# Design review: a nanobody against a DUF4160 domain-containing protein

The target is a DUF4160 domain-containing protein from Oscillatoriophycideae; the sequence shown may be one domain of it. DUF marks a domain of unknown function. The binder is a nanobody, a single antibody domain that reaches its target mainly through three loops: CDR1, CDR2 and CDR3. The structures and the binding verdicts in this review are all computed; nothing here has been measured at the bench.

Target sequence: MPTVLREQGYRIVIYPNDHQPAHVHVLKAGGEIKVDISKLDEIQVIEVVKMKNKEALTALNLVIKNQKLLLSKWEEIHG

Starting design: EVQLVESGGGLVQPGGSLRLSCTASGMIGVILRMGWYRQAPGNQRELAATIYGAGSTDYADSVKGRFTISRDKNTVYLQMNSLKPEDTAVYYCHLGAYLDVFARYDYWGQGTQVTVSS

The predicted pose of the binder on its target:
């Protein structure tokens, strides 16, 4: 199971077959947000699918707060 | 409407200390970074210190070892020690935030004067 973090009903996922730049998928209730985590000062949303802005912002905040852990997990999986 | 309210500026002798604070209020969204920029008369506004959402910090070379930035929720602090006359400037609070996941916004405080003089 490629889930690296669960919080507030969200799952943060890193797939083994994903490619650079470092990014994560955040899933909740059939919705998804894909977030580039490769740069500290430039967290960027790549894609949003079936997720309202409030939910997407919550997901984004979880990624921002955990960026260092998520980068570590990315390197563990793809490094 | 996001508002940034700075406090803590003032007049201090060389070698002295000041602590700036800035509180963000309103519909802030998700904070990417908060920080302090400064502008001396006749100069462009320059970064002094920034703190990112994950807790990492970045400082201008001219203030490293003397200034310390920290954040508690929507409030950012700048502890300024060993102040020098060249630190004299208006210090502006800065907020970088997402109000929409695709839209990053930069907000600025009104500024607080720091004067380092004998």
């Amino acid at each position: 199971m490629p889930t690296v973090l669960r919080e507030q009903g969200y799952r943060i996922v890193i797939y083994p077959n994903d490619h650079q730049p470092a990014h994560v998928h955040v899933l909740k209730a059939g919705g998804e947000i894909k977030v580039d985590i490769s740069k500290l000062d430039e967290i960027q949303v790549i894609e949003v699918v079936k997720m309202k802005n409030k939910e997407a912002l919550t997901a984004l905040n979880l990624v921002i707060k955990n960026q260092k852990l998520l980068l570590s997990k990315w390197e563990e999986i793809h490094g | 409407e996001v508002q940034l309210v700075e406090s803590g500026g003032g007049l201090v002798q060389p070698g002295g200390s000041l602590r700036l604070s800035c509180t963000a209020s309103g519909m802030i969204g998700v904070i990417l970074r908060m920080g302090w920029y400064r502008q001396a008369p006749g100069n462009q506004r320059e970064l002094a210190a920034t703190i990112y959402g994950a807790g990492s910090t970045d400082y201008a070379d001219s203030v490293k070892g003397r200034f310390t930035i920290s954040r508690d929720k929507n409030t950012v602090y700048l502890q300024m020690n060993s102040l020098k006359p060249e630190d004299t400037a208006v210090y502006y609070c800065h907020l970088g935030a997402y109000l929409d996941v695709f839209a990053r916004y930069d907000y600025w405080g009104q500024g607080t004067q720091v004067t380092v003089s004998s």

Residue numbers simply count along each chain as shown, so they do not follow an antibody numbering scheme.

The site on the target combines a greasy center with a polar rim. Ala56, Leu57, Leu60 and Ile64 come from helices, Val45 and Val48 from strands, and Ile43 from a loop; together they offer a mostly nonpolar surface. Around them lie polar or charged residues, including Asp41, Asn53, Asn61, Gln67 and Lys68. In the starting design, the binder's CDR1 places Val30 against target Leu57 and Asn61, and Leu32 against Ile43 and Ile64. In CDR2, Tyr52 rests on Asp41. In CDR3, the Tyr98 side chain hydrogen-bonds to the backbone of Ile43 and also contacts Leu60, Val101 sits among Val45, Ala56, Leu57 and Leu60, and Phe102 covers Val45 and Val48. The template, in what follows, is the running best that each variant modifies and is compared with; at the outset it is this design.

1. The V30A and L99Q variant is predicted to bind more strongly than the template, and it becomes the new one. Position 30 is in CDR1, position 99 in CDR3. Ala30 still contacts target Asn61 but meets Leu60 where Val30 met Leu57. Leu99 only grazed Asn53 and Leu57; at Gln99, the binder's backbone forms a hydrogen bond to Asn53. Ala54, in CDR2, also gains contact with Lys68. A polar side chain may suit position 99 better because Leu99 buried little of itself against the target, but the two mutations arrive together and their shares cannot be separated.

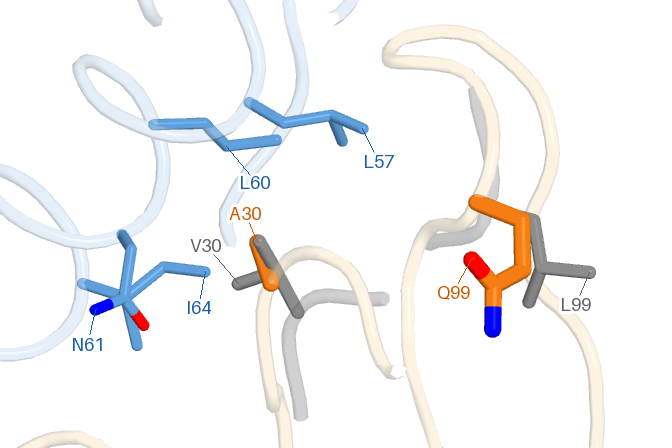
Close-up of V30A and L99Q, with the old side chains in gray, the new ones in orange, and target residues Leu57, Leu60, Asn61 and Ile64 in blue. The close-ups each come from a single predicted structure, whose polar contacts are dashed; the text follows the consensus of the predictions, so the two can differ.

2. The next mutation is Y98W, in CDR3. According to the prediction, this variant binds the target worse than the template, which stays in place. Tyr98 combines a side-chain hydrogen bond to the backbone of target Ile43 with contact on Leu60. Trp98 gives up that bond and spreads over Ile43, Leu60 and Ile64, while the binder's Val101 loses Leu60. On this template, the larger aromatic surface may not repay the lost hydrogen bond.

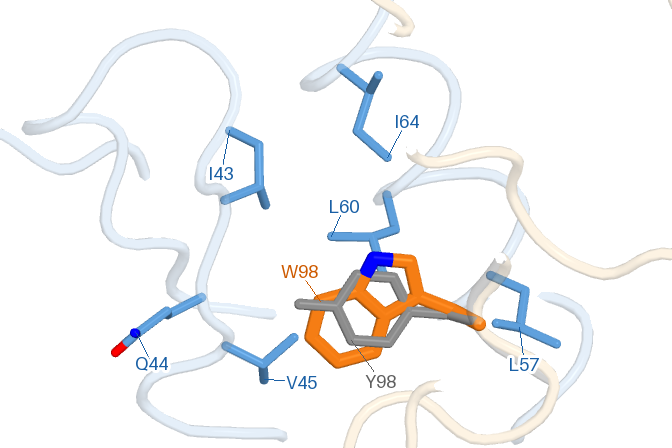
Close-up of Y98W beside target residues Ile43, Val45, Leu57, Leu60 and Ile64.

3. With A30M and S56N, in CDR1 and CDR2, the binder likely ranks far below the template, which is kept. Ala30 had been touching target Leu60 and Asn61, and the Ser56 side chain had been hydrogen-bonded to Asp41. Neither Met30 nor Asn56 is placed reliably enough by the model for its new contacts to be read. Met is much bulkier than Ala and may not fit where Ala30 sat, but the pair leaves the blame undivided.

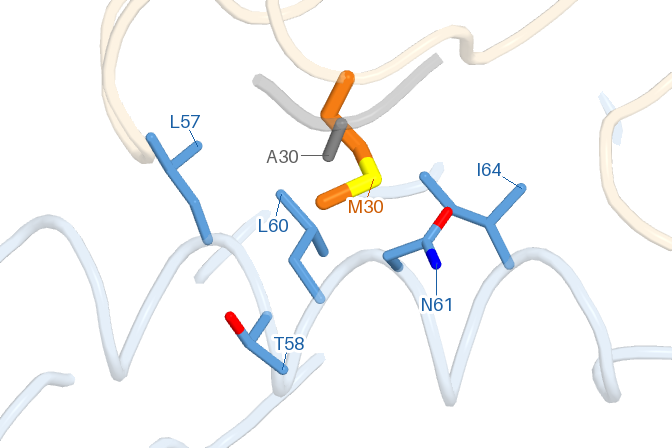
Close-up of A30M near target residues Leu57, Leu60, Asn61 and Ile64.

4. A30V and Y98W together may render the binder less potent at binding the target than the template, which does not change. Val30 goes back to touching target Leu57 and Asn61 instead of Leu60 and Asn61. Trp98 again trades the hydrogen bond to Ile43's backbone for contact with Ile43, Leu60 and Ile64, and Ala54 loses Lys68. Since Y98W alone was also predicted to be worse on this same template, the tryptophan may account for much of the result; what A30V adds is unclear.

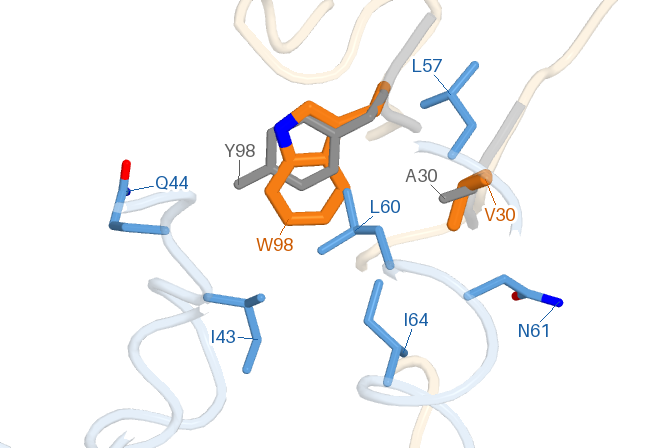
Close-up of Y98W and A30V with target residues Ile43, Leu57, Leu60, Asn61 and Ile64.

5. With Y98W and F102L, both in CDR3, the binder is expected to bind less tightly, and the template stands. Trp98 now contacts target Val45 and Leu60, again without the tyrosine's hydrogen bond. Phe102 had covered Val45 and Val48, whereas Leu102 keeps no steady contact. The smaller, non-aromatic leucine offers less surface here, which may add to the cost, although Y98W alone already carried a predicted penalty.

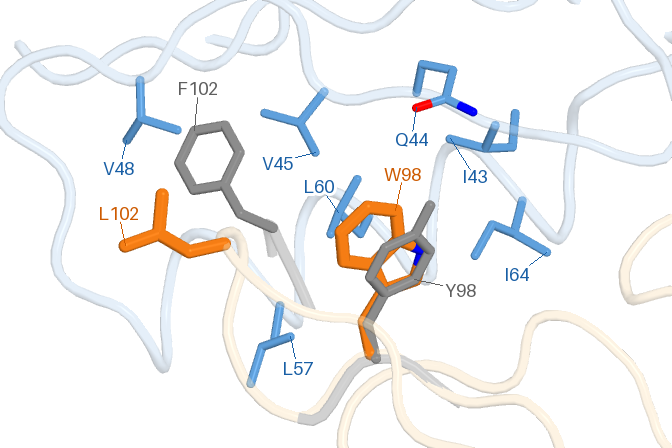
Close-up of Y98W and F102L around target residues Ile43, Val45, Val48, Leu60 and Ile64.

6. Against the template, Y98W and Y105E likely win on binding, and both are carried forward. Trp98 contacts target Ile43 and Leu60, once more without the hydrogen bond to Ile43's backbone. Position 105, also in CDR3, has no steady target contact as either Tyr or Glu. Elsewhere, Ala30 loses Asn61, Ala54 loses Lys68 and Val101 loses Leu60. Y98W alone fell short on the same template, so Y105E appears to make the difference when Trp98 is present. The contacts do not show how, and Y105E is not tested alone.

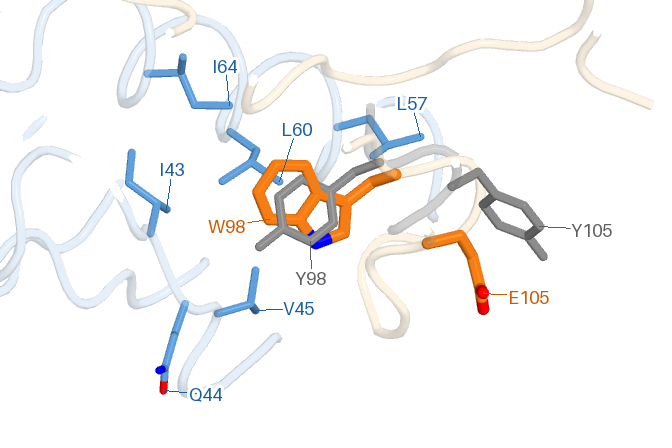
Close-up of Y98W and Y105E with target residues Ile43, Val45, Leu57, Leu60 and Ile64.

7. The G29A and D100G variant, changed in CDR1 and CDR3, is predicted to bind far less strongly, so the template remains. The backbone of Gly29 had hydrogen-bonded to target Asn61; Ala29 loses that bond and touches Leu57 instead. Asp100 only brushed Asn53, and Gly100 does little more, brushing Asn53 and Leu57. The backbone bonds from Gln99 and Val101 to Asn53 also disappear, as does Ala30's contact with Leu60, while Phe102 gains Val45. Losing several hydrogen bonds at once may explain the large drop, but either mutation could be the cause.

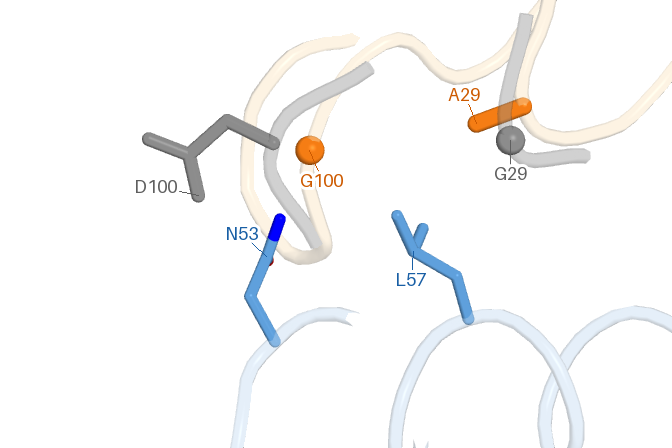
Close-up of G29A and D100G near target residues Asn53 and Leu57.

8. G29N and Y52P change CDR1 and CDR2. According to the prediction, this variant binds the target far worse than the template, which is retained. Asn29 contacts target Leu57 and, like Ala29, lacks the backbone hydrogen bond to Asn61. Pro52 still touches Asp41, as Tyr52 did. There are gains: Leu32 reaches Ile64, Trp98 reaches Val45, and the Arg33 side chain hydrogen-bonds to Asp41's backbone. Against them, Ala30 loses Leu60 and Gln99's backbone loses its bond to Asn53. Pro52 also lacks the aromatic ring of Tyr52, a possible further cost that the pairing cannot confirm.

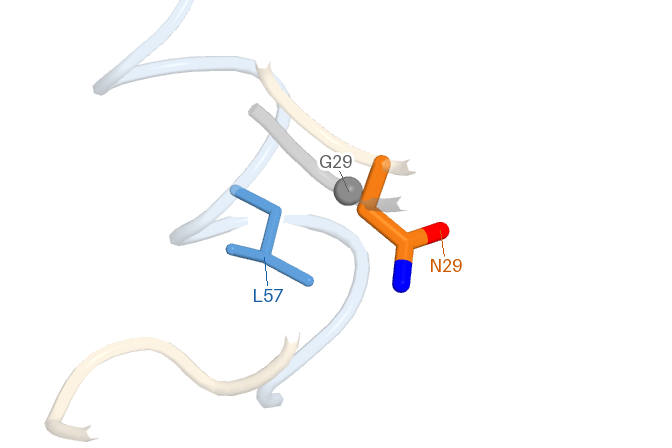
Close-up of G29N beside target residue Leu57.

9. With Y52R and W98D, in CDR2 and CDR3, the binder likely ranks far below the template, which is unchanged. Arg52 keeps contact with target Asp41, its opposite in charge. Trp98 had rested on Ile43 and Leu60; Asp98 only skims Leu57 and Leu60. A short, negatively charged side chain is a poor match for this nonpolar surface, so W98D is the likelier source of trouble, though Y52R is not cleared.

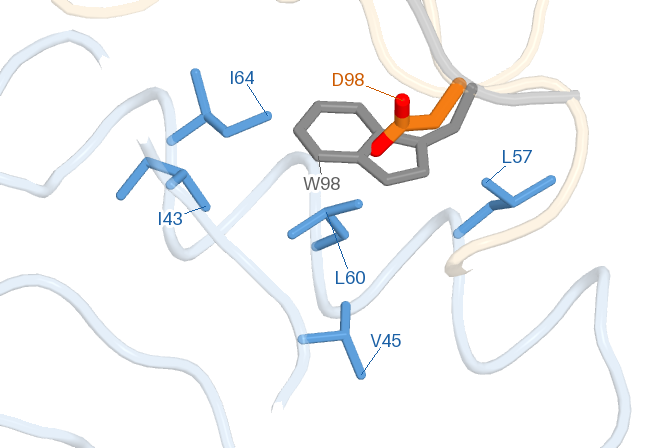
Close-up of W98D against target residues Ile43, Val45, Leu57, Leu60 and Ile64.

10. A30V, now the only mutation, may render the binder far less potent at binding the target than the template, which holds. Ala30 touches target Leu60, while Val30 shifts to Leu57 and Asn61. Next to it, Gly29's backbone loses its hydrogen bond to Asn61. The extra bulk of valine may disturb this part of CDR1. With no second change to share the blame, the result supports keeping Ala30 on this template.

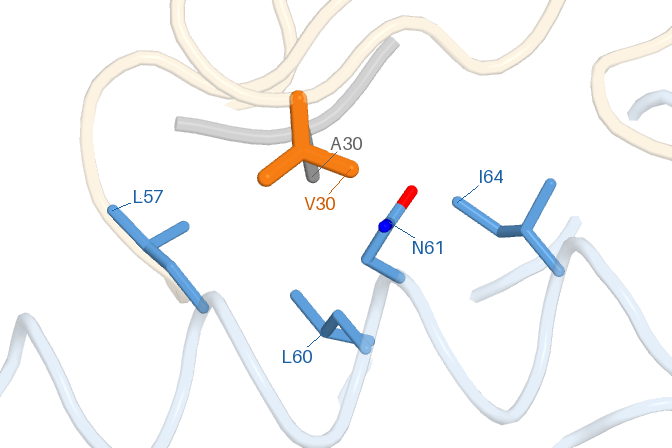
Close-up of A30V with target residues Leu57, Leu60, Asn61 and Ile64.

11. With G29N and F102E, in CDR1 and CDR3, the binder is expected to bind far less tightly, and the template is kept. Asn29 again contacts target Leu57 without the backbone hydrogen bond to Asn61. Phe102 had lain against Val48; Glu102 has no steady contact. Ala30 gains Asn61 and Trp98 gains Val45, evidently without making up the loss. A negative charge suits nonpolar Val48 poorly, which may contribute, but the two mutations are not separated.

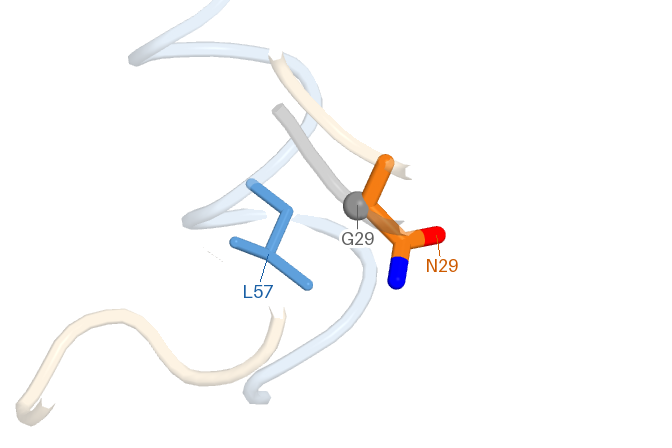
Close-up of G29N near target residue Leu57.

12. Against the template, A54N, a single mutation in CDR2, likely wins on binding and is carried forward. Ala54 merely brushed target Ile64. The Asn54 side chain hydrogen-bonds to the backbone of Leu40 and to Gln67. Its polar amide can make such bonds where alanine's methyl group cannot, and this is a plausible reason for the gain.

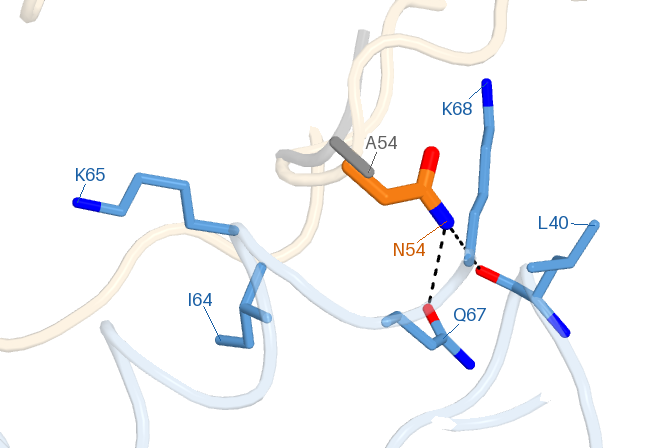
Close-up of A54N with target residues Leu40, Ile64, Lys65, Gln67 and Lys68.

13. The S56N and A97G variant is predicted to bind more strongly, and both mutations enter the template. In CDR2, Ser56 had only light contact with target Leu40 and Lys68, whereas the Asn56 side chain hydrogen-bonds to Asp41 and Lys68. At the start of CDR3, position 97 has no steady contact before or after. Asn54 also gains contact with Lys68, and Val101 with Val48. The new polar bonds make S56N a reasonable candidate for the improvement, but A97G could be acting indirectly.

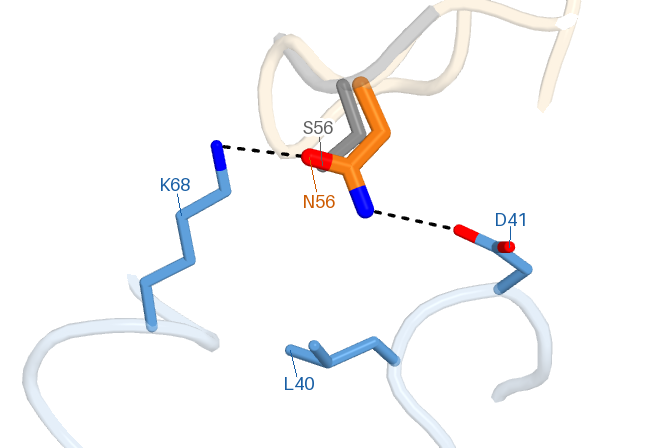
Close-up of S56N beside target residues Leu40, Asp41 and Lys68.

14. F102L is tried alone in CDR3. According to the prediction, the variant binds the target no differently from the template, which stays as it is. Phe102 rests on target Val48, while Leu102 just grazes it. Neighboring Val101 loses Val45 and Val48. Both versions of residue 102 are nonpolar, which may be why the exchange is tolerated, although the lost contacts alone would have suggested some cost.

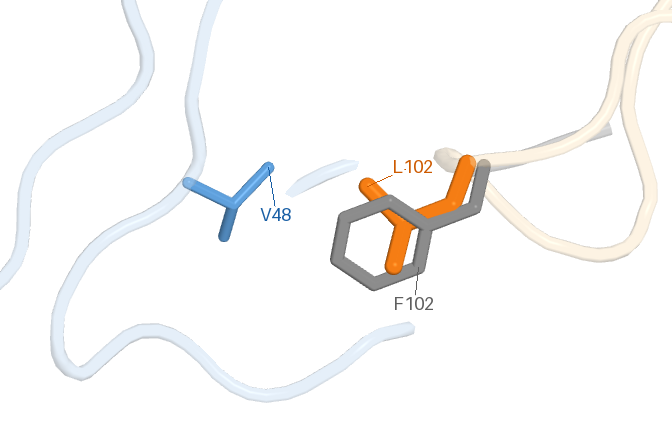
Close-up of F102L at target residue Val48.

15. With D58I and F102L, the binder likely ranks alongside the template, and neither mutation is kept. Position 58, at the edge of CDR2, has no steady target contact as Asp or Ile. Leu102 holds on to target Val48 this time, but Val101 again loses Val45 and Val48. F102L alone gave the same verdict, so adding D58I brings no visible benefit, in keeping with its lack of contact.

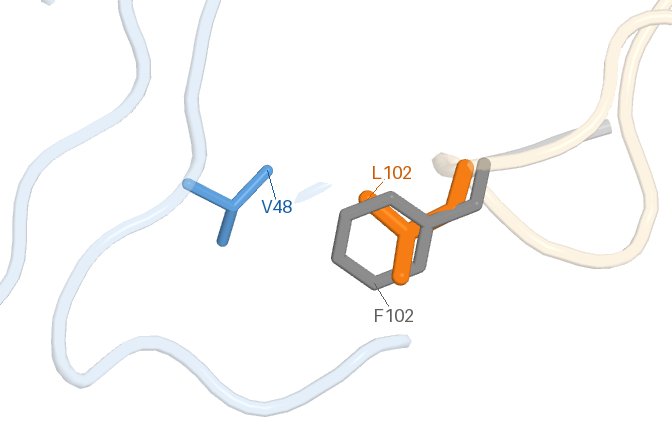
Close-up of F102L near target residue Val48, from the variant that also carries D58I.

16. G53L and V101L, in CDR2 and CDR3, may render the binder far less potent at binding the target than the template, which is retained. Gly53 brushed target Ile64 and Lys65, and Leu53 contacts them firmly. Leu101 keeps Val45, Val48, Ala56 and Leu57 and adds Ile33, but the backbone hydrogen bond from position 101 to Asn53 is gone. Phe102 gains Val45 and Asn54 loses Lys68. More nonpolar contact does not help here; the larger side chains may be too bulky for a site already filled, though which one matters more is unknown.

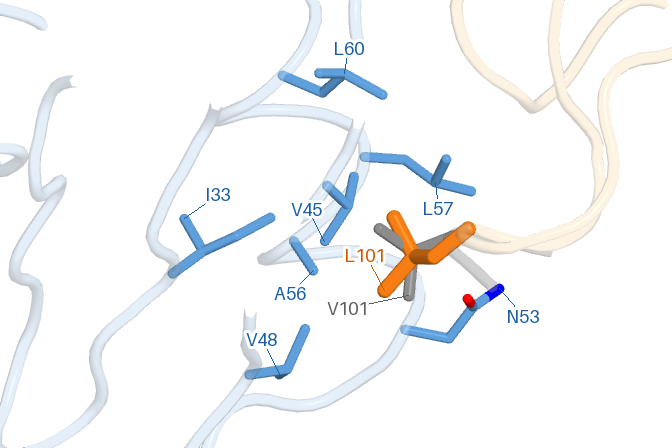
Close-up of V101L among target residues Ile33, Val45, Val48, Asn53, Ala56 and Leu57.

17. With V101L and R104I, both in CDR3, the binder is expected to bind far less tightly, and the template is unchanged. Leu101 keeps target Ala56 and Leu57 but loses Val45, Val48 and the backbone hydrogen bond to Asn53. Gln99's backbone bond to Asn53 goes too, as does Phe102's contact with Val48. Position 104 has no steady contact in either form. As in the previous variant, leucine's extra size at 101 may be the problem, but R104I also removes a positive charge and cannot be excluded.

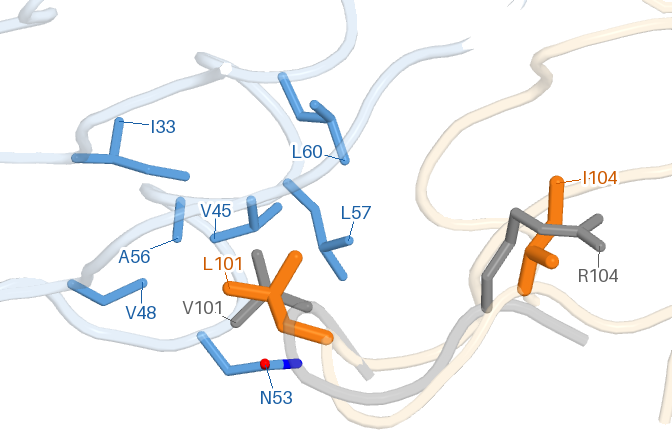
Close-up of V101L and R104I with target residues Val45, Val48, Asn53, Ala56 and Leu57.

18. Against the template, L32M and Q99D, in CDR1 and CDR3, likely lose on binding by a wide margin, and neither is kept. Leu32 had sat on target Ile43, and Gln99's backbone had hydrogen-bonded to Asn53. The model does not settle on a trustworthy position for Met32 or Asp99, so there are no new contacts to interpret. The contacts offer no firm reason, and the two mutations cannot be told apart.

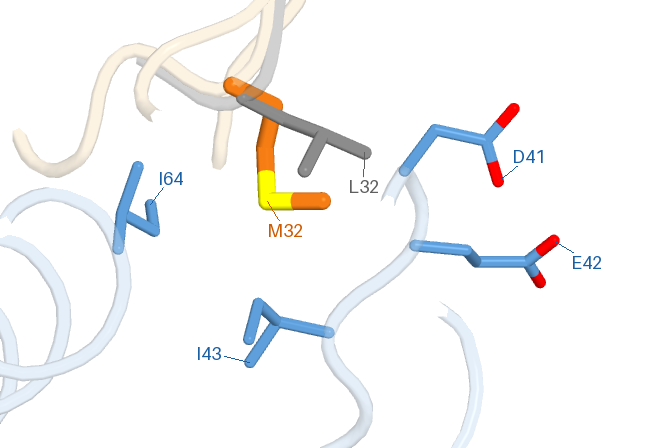
Close-up of L32M near target residues Asp41, Glu42, Ile43 and Ile64.

19. The G53A and N56K variant, changed twice in CDR2, is predicted to bind less strongly, and the template stays. Ala53 grazes target Ile64 and Lys65 just as Gly53 did. Lys56 moves onto Leu40 and gives up the side-chain hydrogen bonds that Asn56 made to Asp41 and Lys68; Val101 also loses Val48. Placing a positive charge near Lys68, which carries the same charge, may be unfavorable. The contacts point toward N56K, without proving that G53A is harmless.

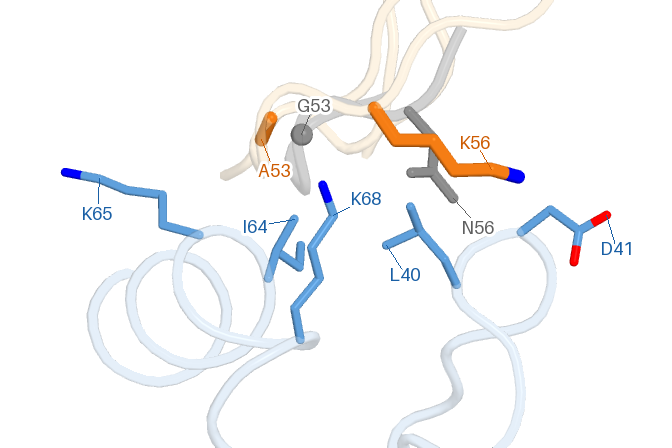
Close-up of N56K and G53A around target residues Leu40, Asp41, Ile64, Lys65 and Lys68.

The best design overall is the template set by the S56N and A97G variant. Relative to the starting design it carries V30A, A54N, S56N, A97G, Y98W, L99Q and Y105E, and it is predicted to bind far better. The model is confident of its interface.

Final design: EVQLVESGGGLVQPGGSLRLSCTASGMIGAILRMGWYRQAPGNQRELAATIYGNGNTDYADSVKGRFTISRDKNTVYLQMNSLKPEDTAVYYCHLGGWQDVFAREDYWGQGTQVTVSS

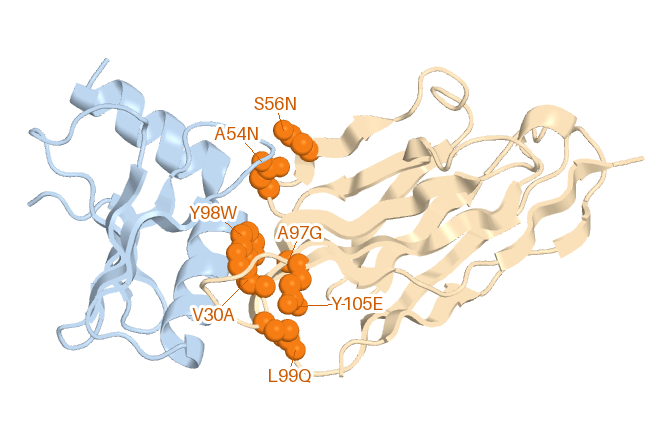
The whole final complex, with the target in pale blue, the binder in pale orange, and the side chains that differ from the starting design as orange spheres.

What this target wants, as far as the predictions go, is a nonpolar CDR3 core flanked by small CDR1 residues and a polar CDR2 edge.

In CDR3, position 98 favors a large aromatic that can cover target Ile43 and Leu60. Tyrosine serves with its hydrogen bond; tryptophan is favored only once Glu105 is present. Aspartate there coincided with a large loss. Valine is the safer choice at 101, where it fits among Val45, Val48, Ala56 and Leu57 while its backbone bonds to Asn53; both variants with leucine fell far behind, each with a second mutation. Position 102 accepts Phe or Leu against Val48 on the later template, while Glu is a doubtful choice. Gln99 belongs to the best design, though its own share is untested.

In CDR1, the predictions favor alanine at 30 and advise against adding bulk. Gly29 is best left alone: every variant that replaced it lost the backbone bond to Asn61 and did far worse, always with a partner mutation. Leu32 suits nonpolar Ile43.

In CDR2, asparagine at 54 has the clearest support, reaching Leu40's backbone and Gln67. Asparagine at 56 looks well matched to Asp41 and Lys68 in the best design, and lysine there does not, though neither was tested alone. Tyr52 on Asp41 and a small residue at 53 are sensible to keep, with the same reservation.

Two cautions apply throughout. More contact did not reliably mean better predicted binding, and a residue without steady contact, such as Glu105, could still matter.